Q: How can a small protein satisfy both the hydrogen-bonding groups of an exposed strand edge and the greasy helical surface beside it? That is the problem this site on mesaconyl-CoA hydratase poses for a 66-residue minibinder.

The target is: MRDGVIEVSPGRFRETFGRYFEDFEVGHIYEHRPGRTITDTDNVHFTLLTMNTHPAHFDYEFAKNTEFKKPLVCSPLTVALMVGMSVSDTSQKAVANLGWDKIRLSHPLFPGDTLYAESEVLDKRESSSRPEQGIVTVKTIGKNQDGKIVCTFERTMLIWKRGFGGADD

The starting binder is: SNWAESMAALFRALIIAANLGADDVDVRFPYENGDYDVPASDEFVARVEFTFFRDGRVSTETVYLR

Predicted starting complex, target first:
Amino acid sequence: MRDGVIEVSPGRFRETFGRYFEDFEVGHIYEHRPGRTITDTDNVHFTLLTMNTHPAHFDYEFAKNTEFKKPLVCSPLTVALMVGMSVSDTSQKAVANLGWDKIRLSHPLFPGDTLYAESEVLDKRESSSRPEQGIVTVKTIGKNQDGKIVCTFERTMLIWKRGFGGADD
Amino acid sequence: SNWAESMAALFRALIIAANLGADDVDVRFPYENGDYDVPASDEFVARVEFTFFRDGRVSTETVYLR
């Protein structure tokens, strides 16, 4: 298969990322690597940066007295990480987000846990108004280090066809 | 740009979903490709649908975020 690089001039190489519309195949699964260990700093900072003031995420005295007895990773951070971890495999050559569907959080994450993600191609179709682009839907699944599914969503993207944009540059 | 606006809308929708106790969240964005239902304005407007499962019944609520 491809070795994932282009030679931009003699002896100079650049990594390629992502797929053009034509490269997606329904039923293919892309495992996003590396995994991402979530730190206390990640969680506290992201929660407060986004003004999520629920103390379960950053008030450790409060968190001790919850059913978890420790701080809980905020759900927007989990979703943001899963999206980010998937970019090089799925949306690197995207034109636009068309939407997310069926976003579900099914198991808690805590600082110290490692998140892994993978995406399955559910559908691909031509754009009726944009012949240079196609529409791809993937299902992204996030799992912790024990293989427990923590979050799932479907994401629909508008992706460049080969030769029209999203060039490997 | 679509990337920043779409992520901002997604995060706002997730925070609202948590406050409402929604079980499922769909977030859709307008685009000029003719494949989505688009508002009549040039403003970026996310359509968010919250799904609630209560006592074996399913209900939904739709909001639009700017």

A: The binder pairs its first strand with that edge and lays its first helix alongside. All structures and changes in binding here are predicted, not measured. Each variant is compared with the reference, the best design so far. Replacements are always in the binder, and the residues they touch are the target's.

Q: R28, on the first strand, lies against target D101 and forms a salt bridge with it. Would R28K be worth keeping?

A: Not especially; predicted binding barely changes. Lysine gives up the packing but keeps the bridge, so the positive charge may be enough.

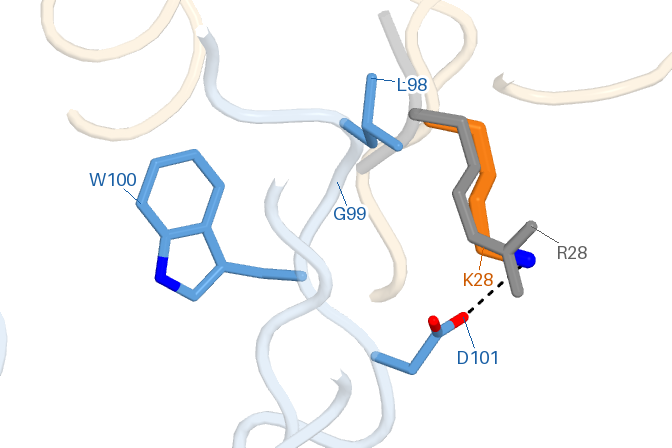
R28K beside target W100 and D101, with the old side chain gray, the new one orange and target residues blue. In every panel, a dashed line is a polar contact in that particular model; only those that persist from model to model count as bonds in the text.

Q: Helix residue L14 nestles against target P76, V79 and I103. Would L14F hurt, together with R28M at the D101 bridge?

A: Yes, it's predicted to hurt. No reliable pose emerges. Phenylalanine may crowd its site and methionine cannot form a salt bridge, but their effects can't be separated.

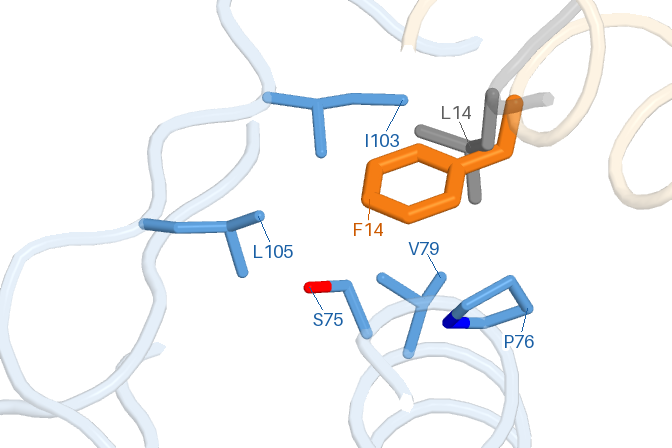
L14F among target P76, V79 and I103.

Q: W3, early in the helix, covers target A94, A96 and N97. Is the binder improved by W3M?

A: It appears so in the prediction, and this becomes the reference. M3 rests on A96 alone, while binder D24 and Y36 gain contacts with K102 and T156 respectively. A flexible chain may settle here more easily than a broad ring.

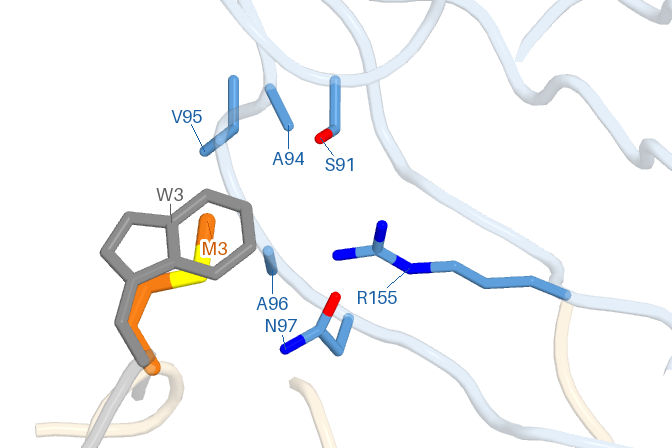
W3M near target A94, A96 and N97.

Q: Helix residue S6 hydrogen-bonds to target N97, and loop residue D35 grazes R125 and I135. Would S6Y with D35N be worth adopting?

A: No, predicted binding declines sharply. With no dependable pose, the contacts can't say whether the added ring or the lost charge is responsible.

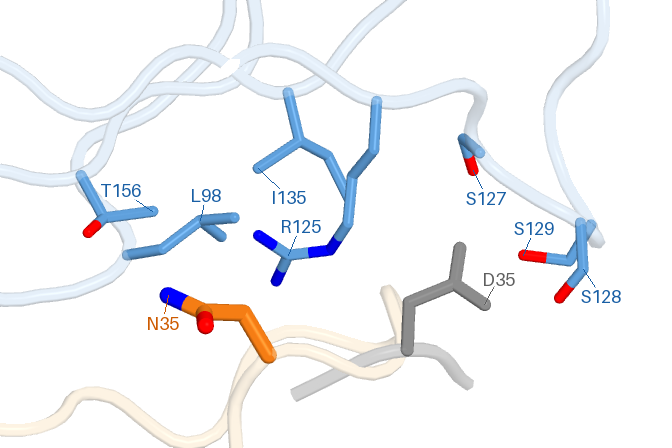
D35N, laid onto the earlier design's pose, near target R125, S127 and I135.

Q: F11, in the helix, touches target A80. Would F11L hurt?

A: No, no real effect is expected. Leucine meets F46, T50 and P76 instead, apparently trading one hydrophobic fit for another.

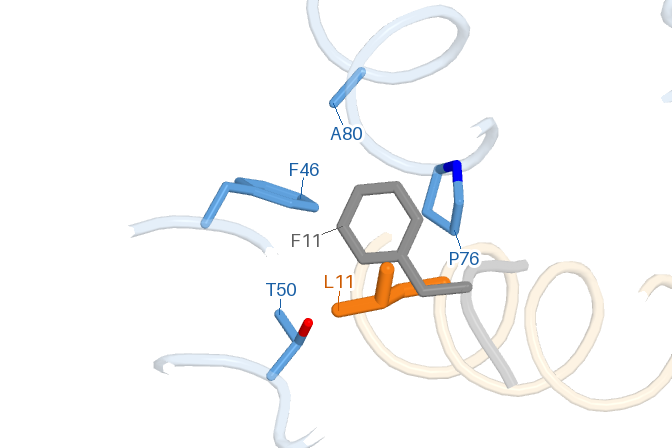
F11L with target F46, T50, P76 and A80.

Q: M3 rests on target A96, S6 bonds to N97, and strand residue D23 skims I103 and R104. Do M3T, S6N and D23Y improve things?

A: It appears not; computed binding worsens. T3 and N6 only brush N97, Y23 stays peripheral, and binder N2 loses its hold on A96 and N97. The start of the helix probably loosens.

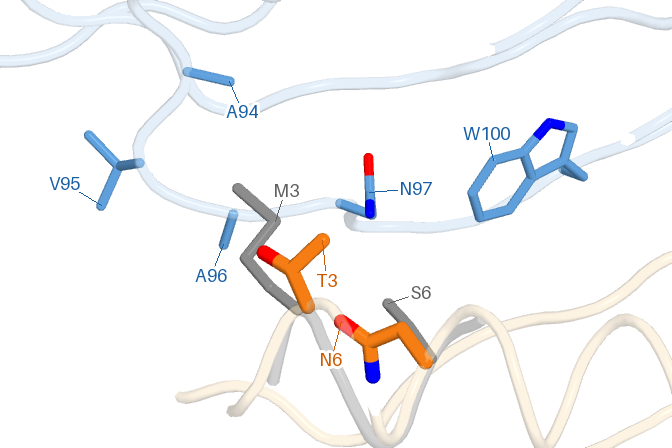
M3T and S6N near target A96, N97 and W100.

Q: Besides M3 on target A96, helix residue L10 leans on W100, while strand residue V25 pairs with the K102 and I103 backbone and touches I103. Are M3I, L10Y and V25L worth keeping?

A: No, predicted binding falls steeply, and the binder can't be placed with confidence. Reshaping these side chains together may spoil the fit, though no single culprit is identifiable.

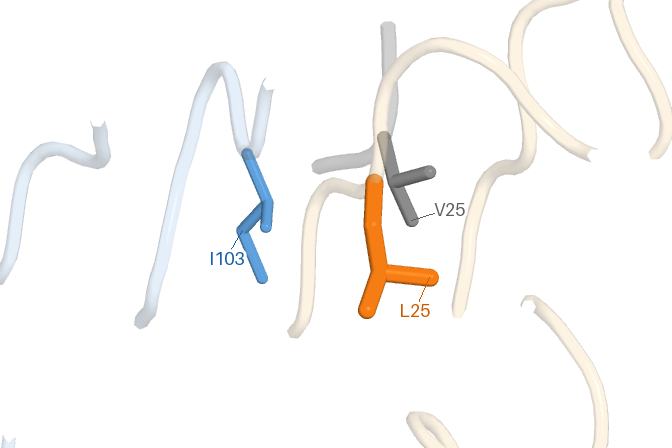
V25L beside target I103.

Q: Would S6E and F11Y hurt, given that S6 bonds to target N97 and F11 touches A80?

A: No, the prediction shows little effect. E6 bonds to N97, including its backbone, and Y11 reaches F46 as well as A80. Binder N2 loses its own bond to that backbone, so gains and losses may cancel.

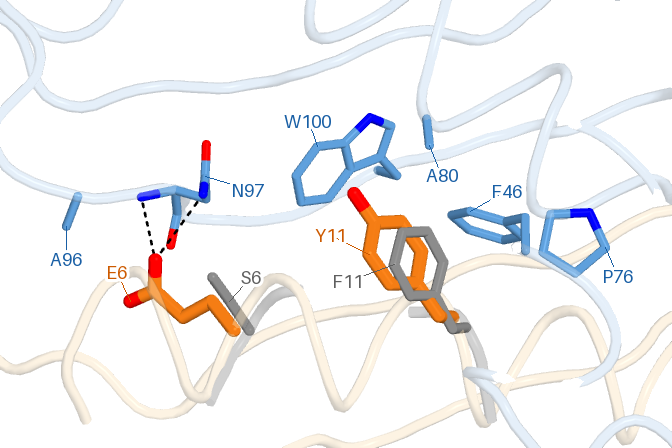
F11Y and S6E with target F46, A80 and N97.

Q: F11 sits on target A80, and strand residue D24 touches K102 and forms a salt bridge with R104. Is the binder improved by F11M with D24E?

A: It appears so, by a large predicted margin, and both enter the reference. M11 spans F46, P76 and A80, while E24 keeps the same partners. Methionine may follow the surface better, or glutamate may reach R104 more comfortably; neither is tried alone.

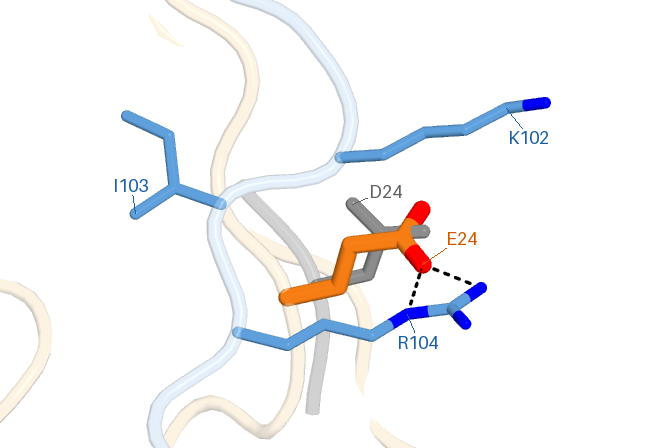
D24E beside target K102, I103 and R104.

Q: L10 now contacts target V79 and W100, helix residue I15 grazes T50, N52 and P76, and F53, on the second strand, has no steady partner. Would L10Q, I15E and F53G be worth adopting?

A: No, modelled binding is far worse, with no trustworthy pose. Polar groups may suit this helix face poorly, and glycine could destabilize the binder's own sheet.

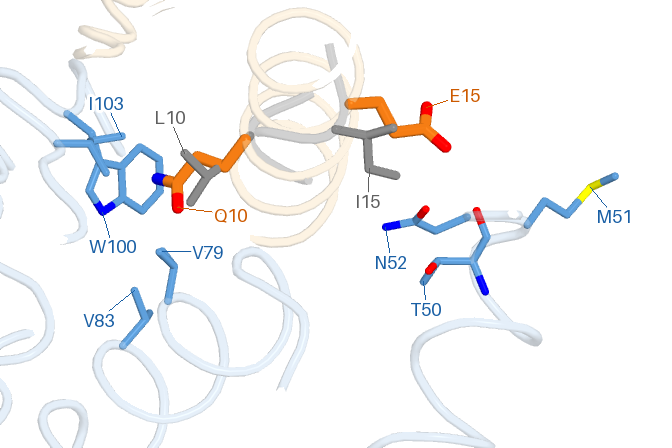
L10Q and I15E, laid onto the earlier design's pose, near target N52, V79 and W100.

Q: Helix residue M7 lies against target V83 and W100, and I15 skims T50, N52 and P76. Would M7I with I15V hurt?

A: No, predicted binding is about level. I7 retains W100 and V15 just reaches P76, suggesting that the lost contacts contribute little.

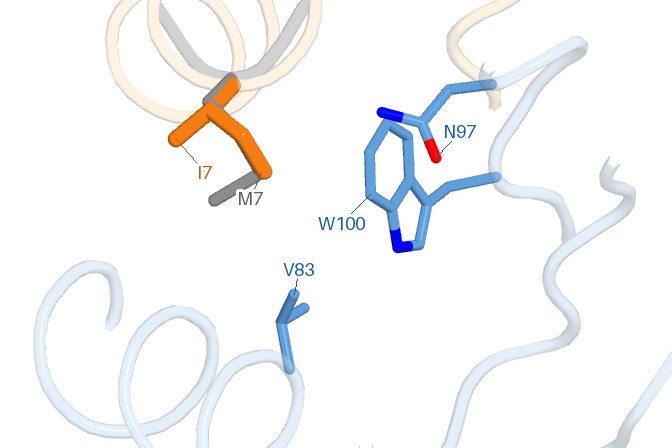
M7I near target V83, N97 and W100.

Q: Is the binder improved by S6W, which replaces the serine bonded to target N97?

A: It appears not; computed binding hardly moves. W6 covers V83, N97 and W100, but the hydrogen bond goes and binder M7 loses V83 and W100. The ring seems merely to take over its neighbor's job.

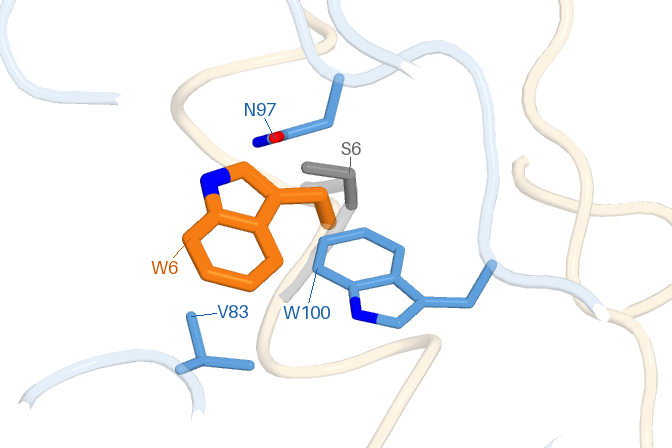
S6W with target V83, N97 and W100.

Q: M3 touches target A96 and N97, L14 meets P76, V79 and I103, and V25 pairs with K102 and I103. Are M3Y, L14W and V25Y worth keeping?

A: No, binding is expected to decline greatly. Y3 moves to V83, W14 leaves V79 and I103 for N52 and S75, and Y25 loses the K102 backbone bond. Binder M11 also loses P76 and A80, so the combined bulk probably displaces the helix.

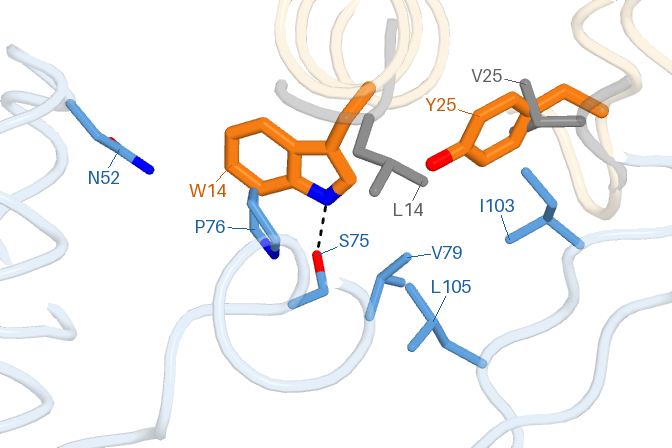
L14W and V25Y among target N52, S75, P76 and I103.

Q: R28 bridges to target D101, loop residue N33 touches S129, and F53 has no lasting contact. Would R28K, N33K and F53W hurt?

A: No, no real effect is predicted. K28 keeps the bridge, K33 eases off S129, and W53 reaches R104. Binder Y31 loses its hydrogen bond to R130, perhaps offsetting that gain.

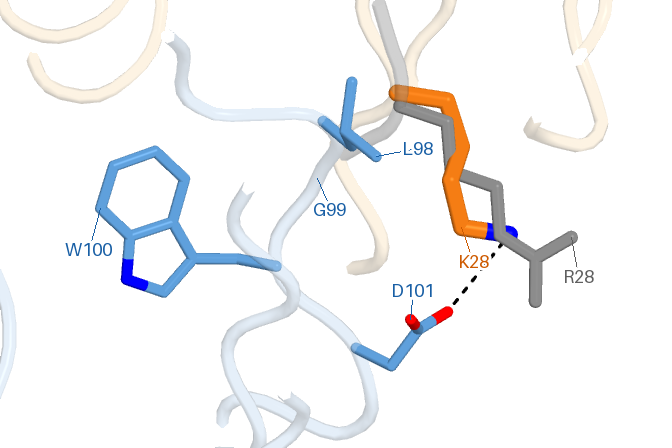
R28K near target L98, G99, W100 and D101.

Q: Strand residue D26 bonds to the backbone of target K102 but sits against the like-charged D101, which is R28's partner. Do D26I and R28V improve the binder?

A: It appears not; predicted binding worsens severely. I26 touches D101 without bonding to K102, and V28 only grazes L98 and G99. The D101 bridge disappears, as does binder E32's bridge to R130. These losses probably outweigh any relief from repulsion.

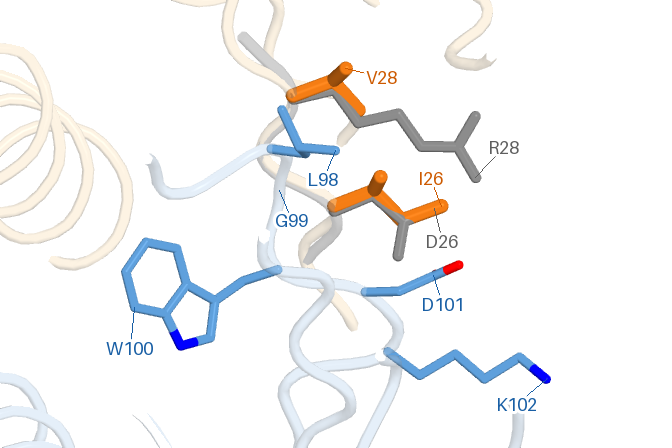
D26I and R28V beside target G99, D101 and K102.

Q: Would L14H be worth adopting, where leucine contacts target P76, V79 and I103?

A: No, modelled binding declines. Histidine keeps P76 and V79 but misses I103, and the binder's loop contacts shift. A polar ring likely suits this hydrophobic patch less well.

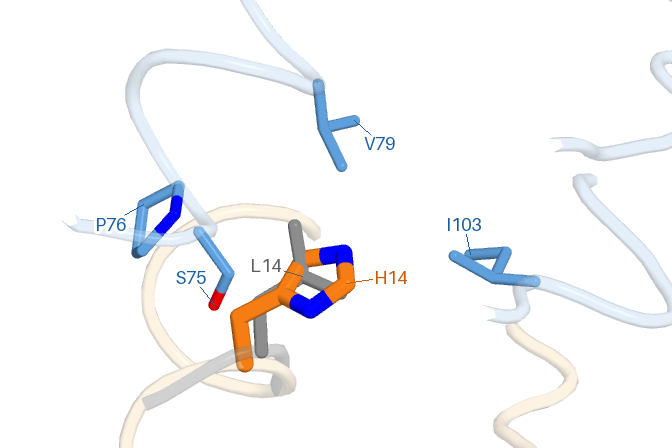
L14H among target P76, V79 and I103.

Q: Helix residues A18 and N19 have no steady partners, while loop residue Y36 touches target L98 and T156 and bonds to D101. Would A18E, N19R and Y36S hurt?

A: No, they're predicted to help, actually, and all three join the reference. E18 hydrogen-bonds to N52 and H57, R19 stays free, and S36 only brushes L98. The new bonds plausibly outweigh the lost tyrosine contacts, though no replacement is isolated.

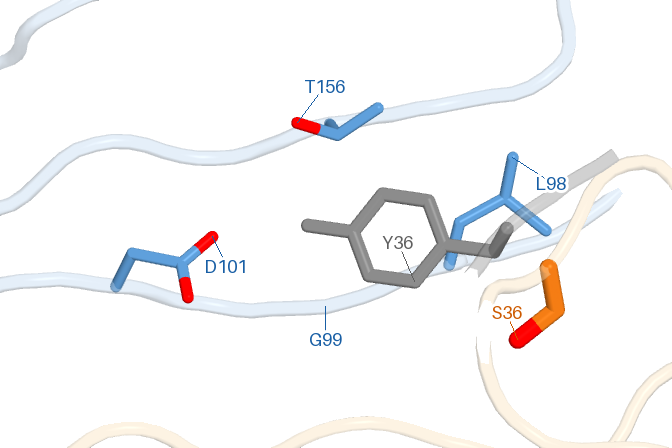
Y36S near target L98, D101 and T156.

Q: V25 pairs with target K102 and I103, and D35 now bonds to S127 and touches I135. Is the binder improved by V25F with D35F?

A: It appears not; computed binding worsens. F25 preserves the pairing, but binder L14 loses I103, and F35 merely skims L98. One ring may crowd L14 while the other releases the loop.

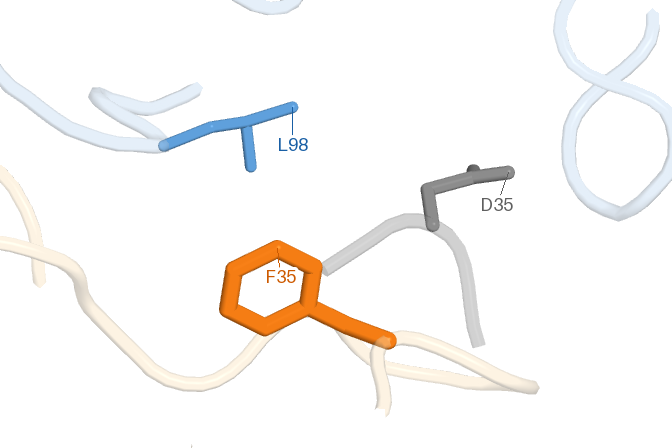
D35F near target L98, with the old binder laid onto the new pose.

Q: Which design is best overall?

A: The one carrying W3M, F11M, A18E, N19R, D24E and Y36S, which has a confidently modelled interface and far better predicted binding than the start: SNMAESMAALMRALIIAERLGADEVDVRFPYENGDSDVPASDEFVARVEFTFFRDGRVSTETVYLR

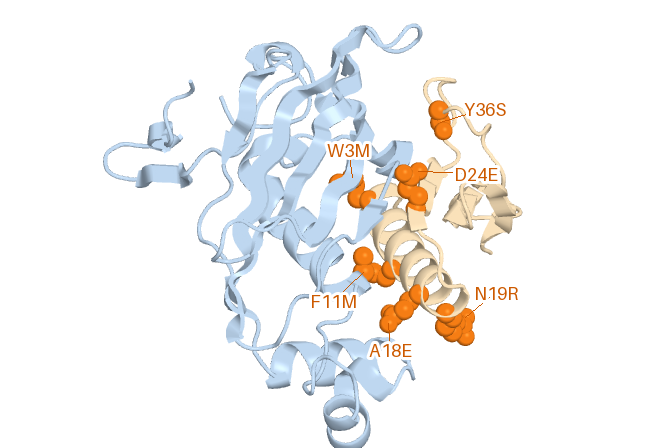
The final complex, with the target pale blue, the binder pale orange and side chains that differ from the start as orange spheres.

Q: What does this target want from a binder?

A: The predictions favor a strand whose V25, V27 and F29 pair with the target backbone from L98 to I103. Complementary charges accompany it: glutamate at binder position 24 for target R104, and arginine or lysine at 28 for target D101.

On the binder's helix, they favor methionine at 3, hydrophobic side chains at 7, 10 and 11, and leucine at 14. Methionine at 11 and a glutamate at 18 reaching target N52 and H57 both belong to improved variants, though only in combination. Position 6 tolerates some variety without benefit.

They disfavor variants that put rings at binder positions 14 or 25, make 10 and 15 polar, or strip the charges from 26 and 28.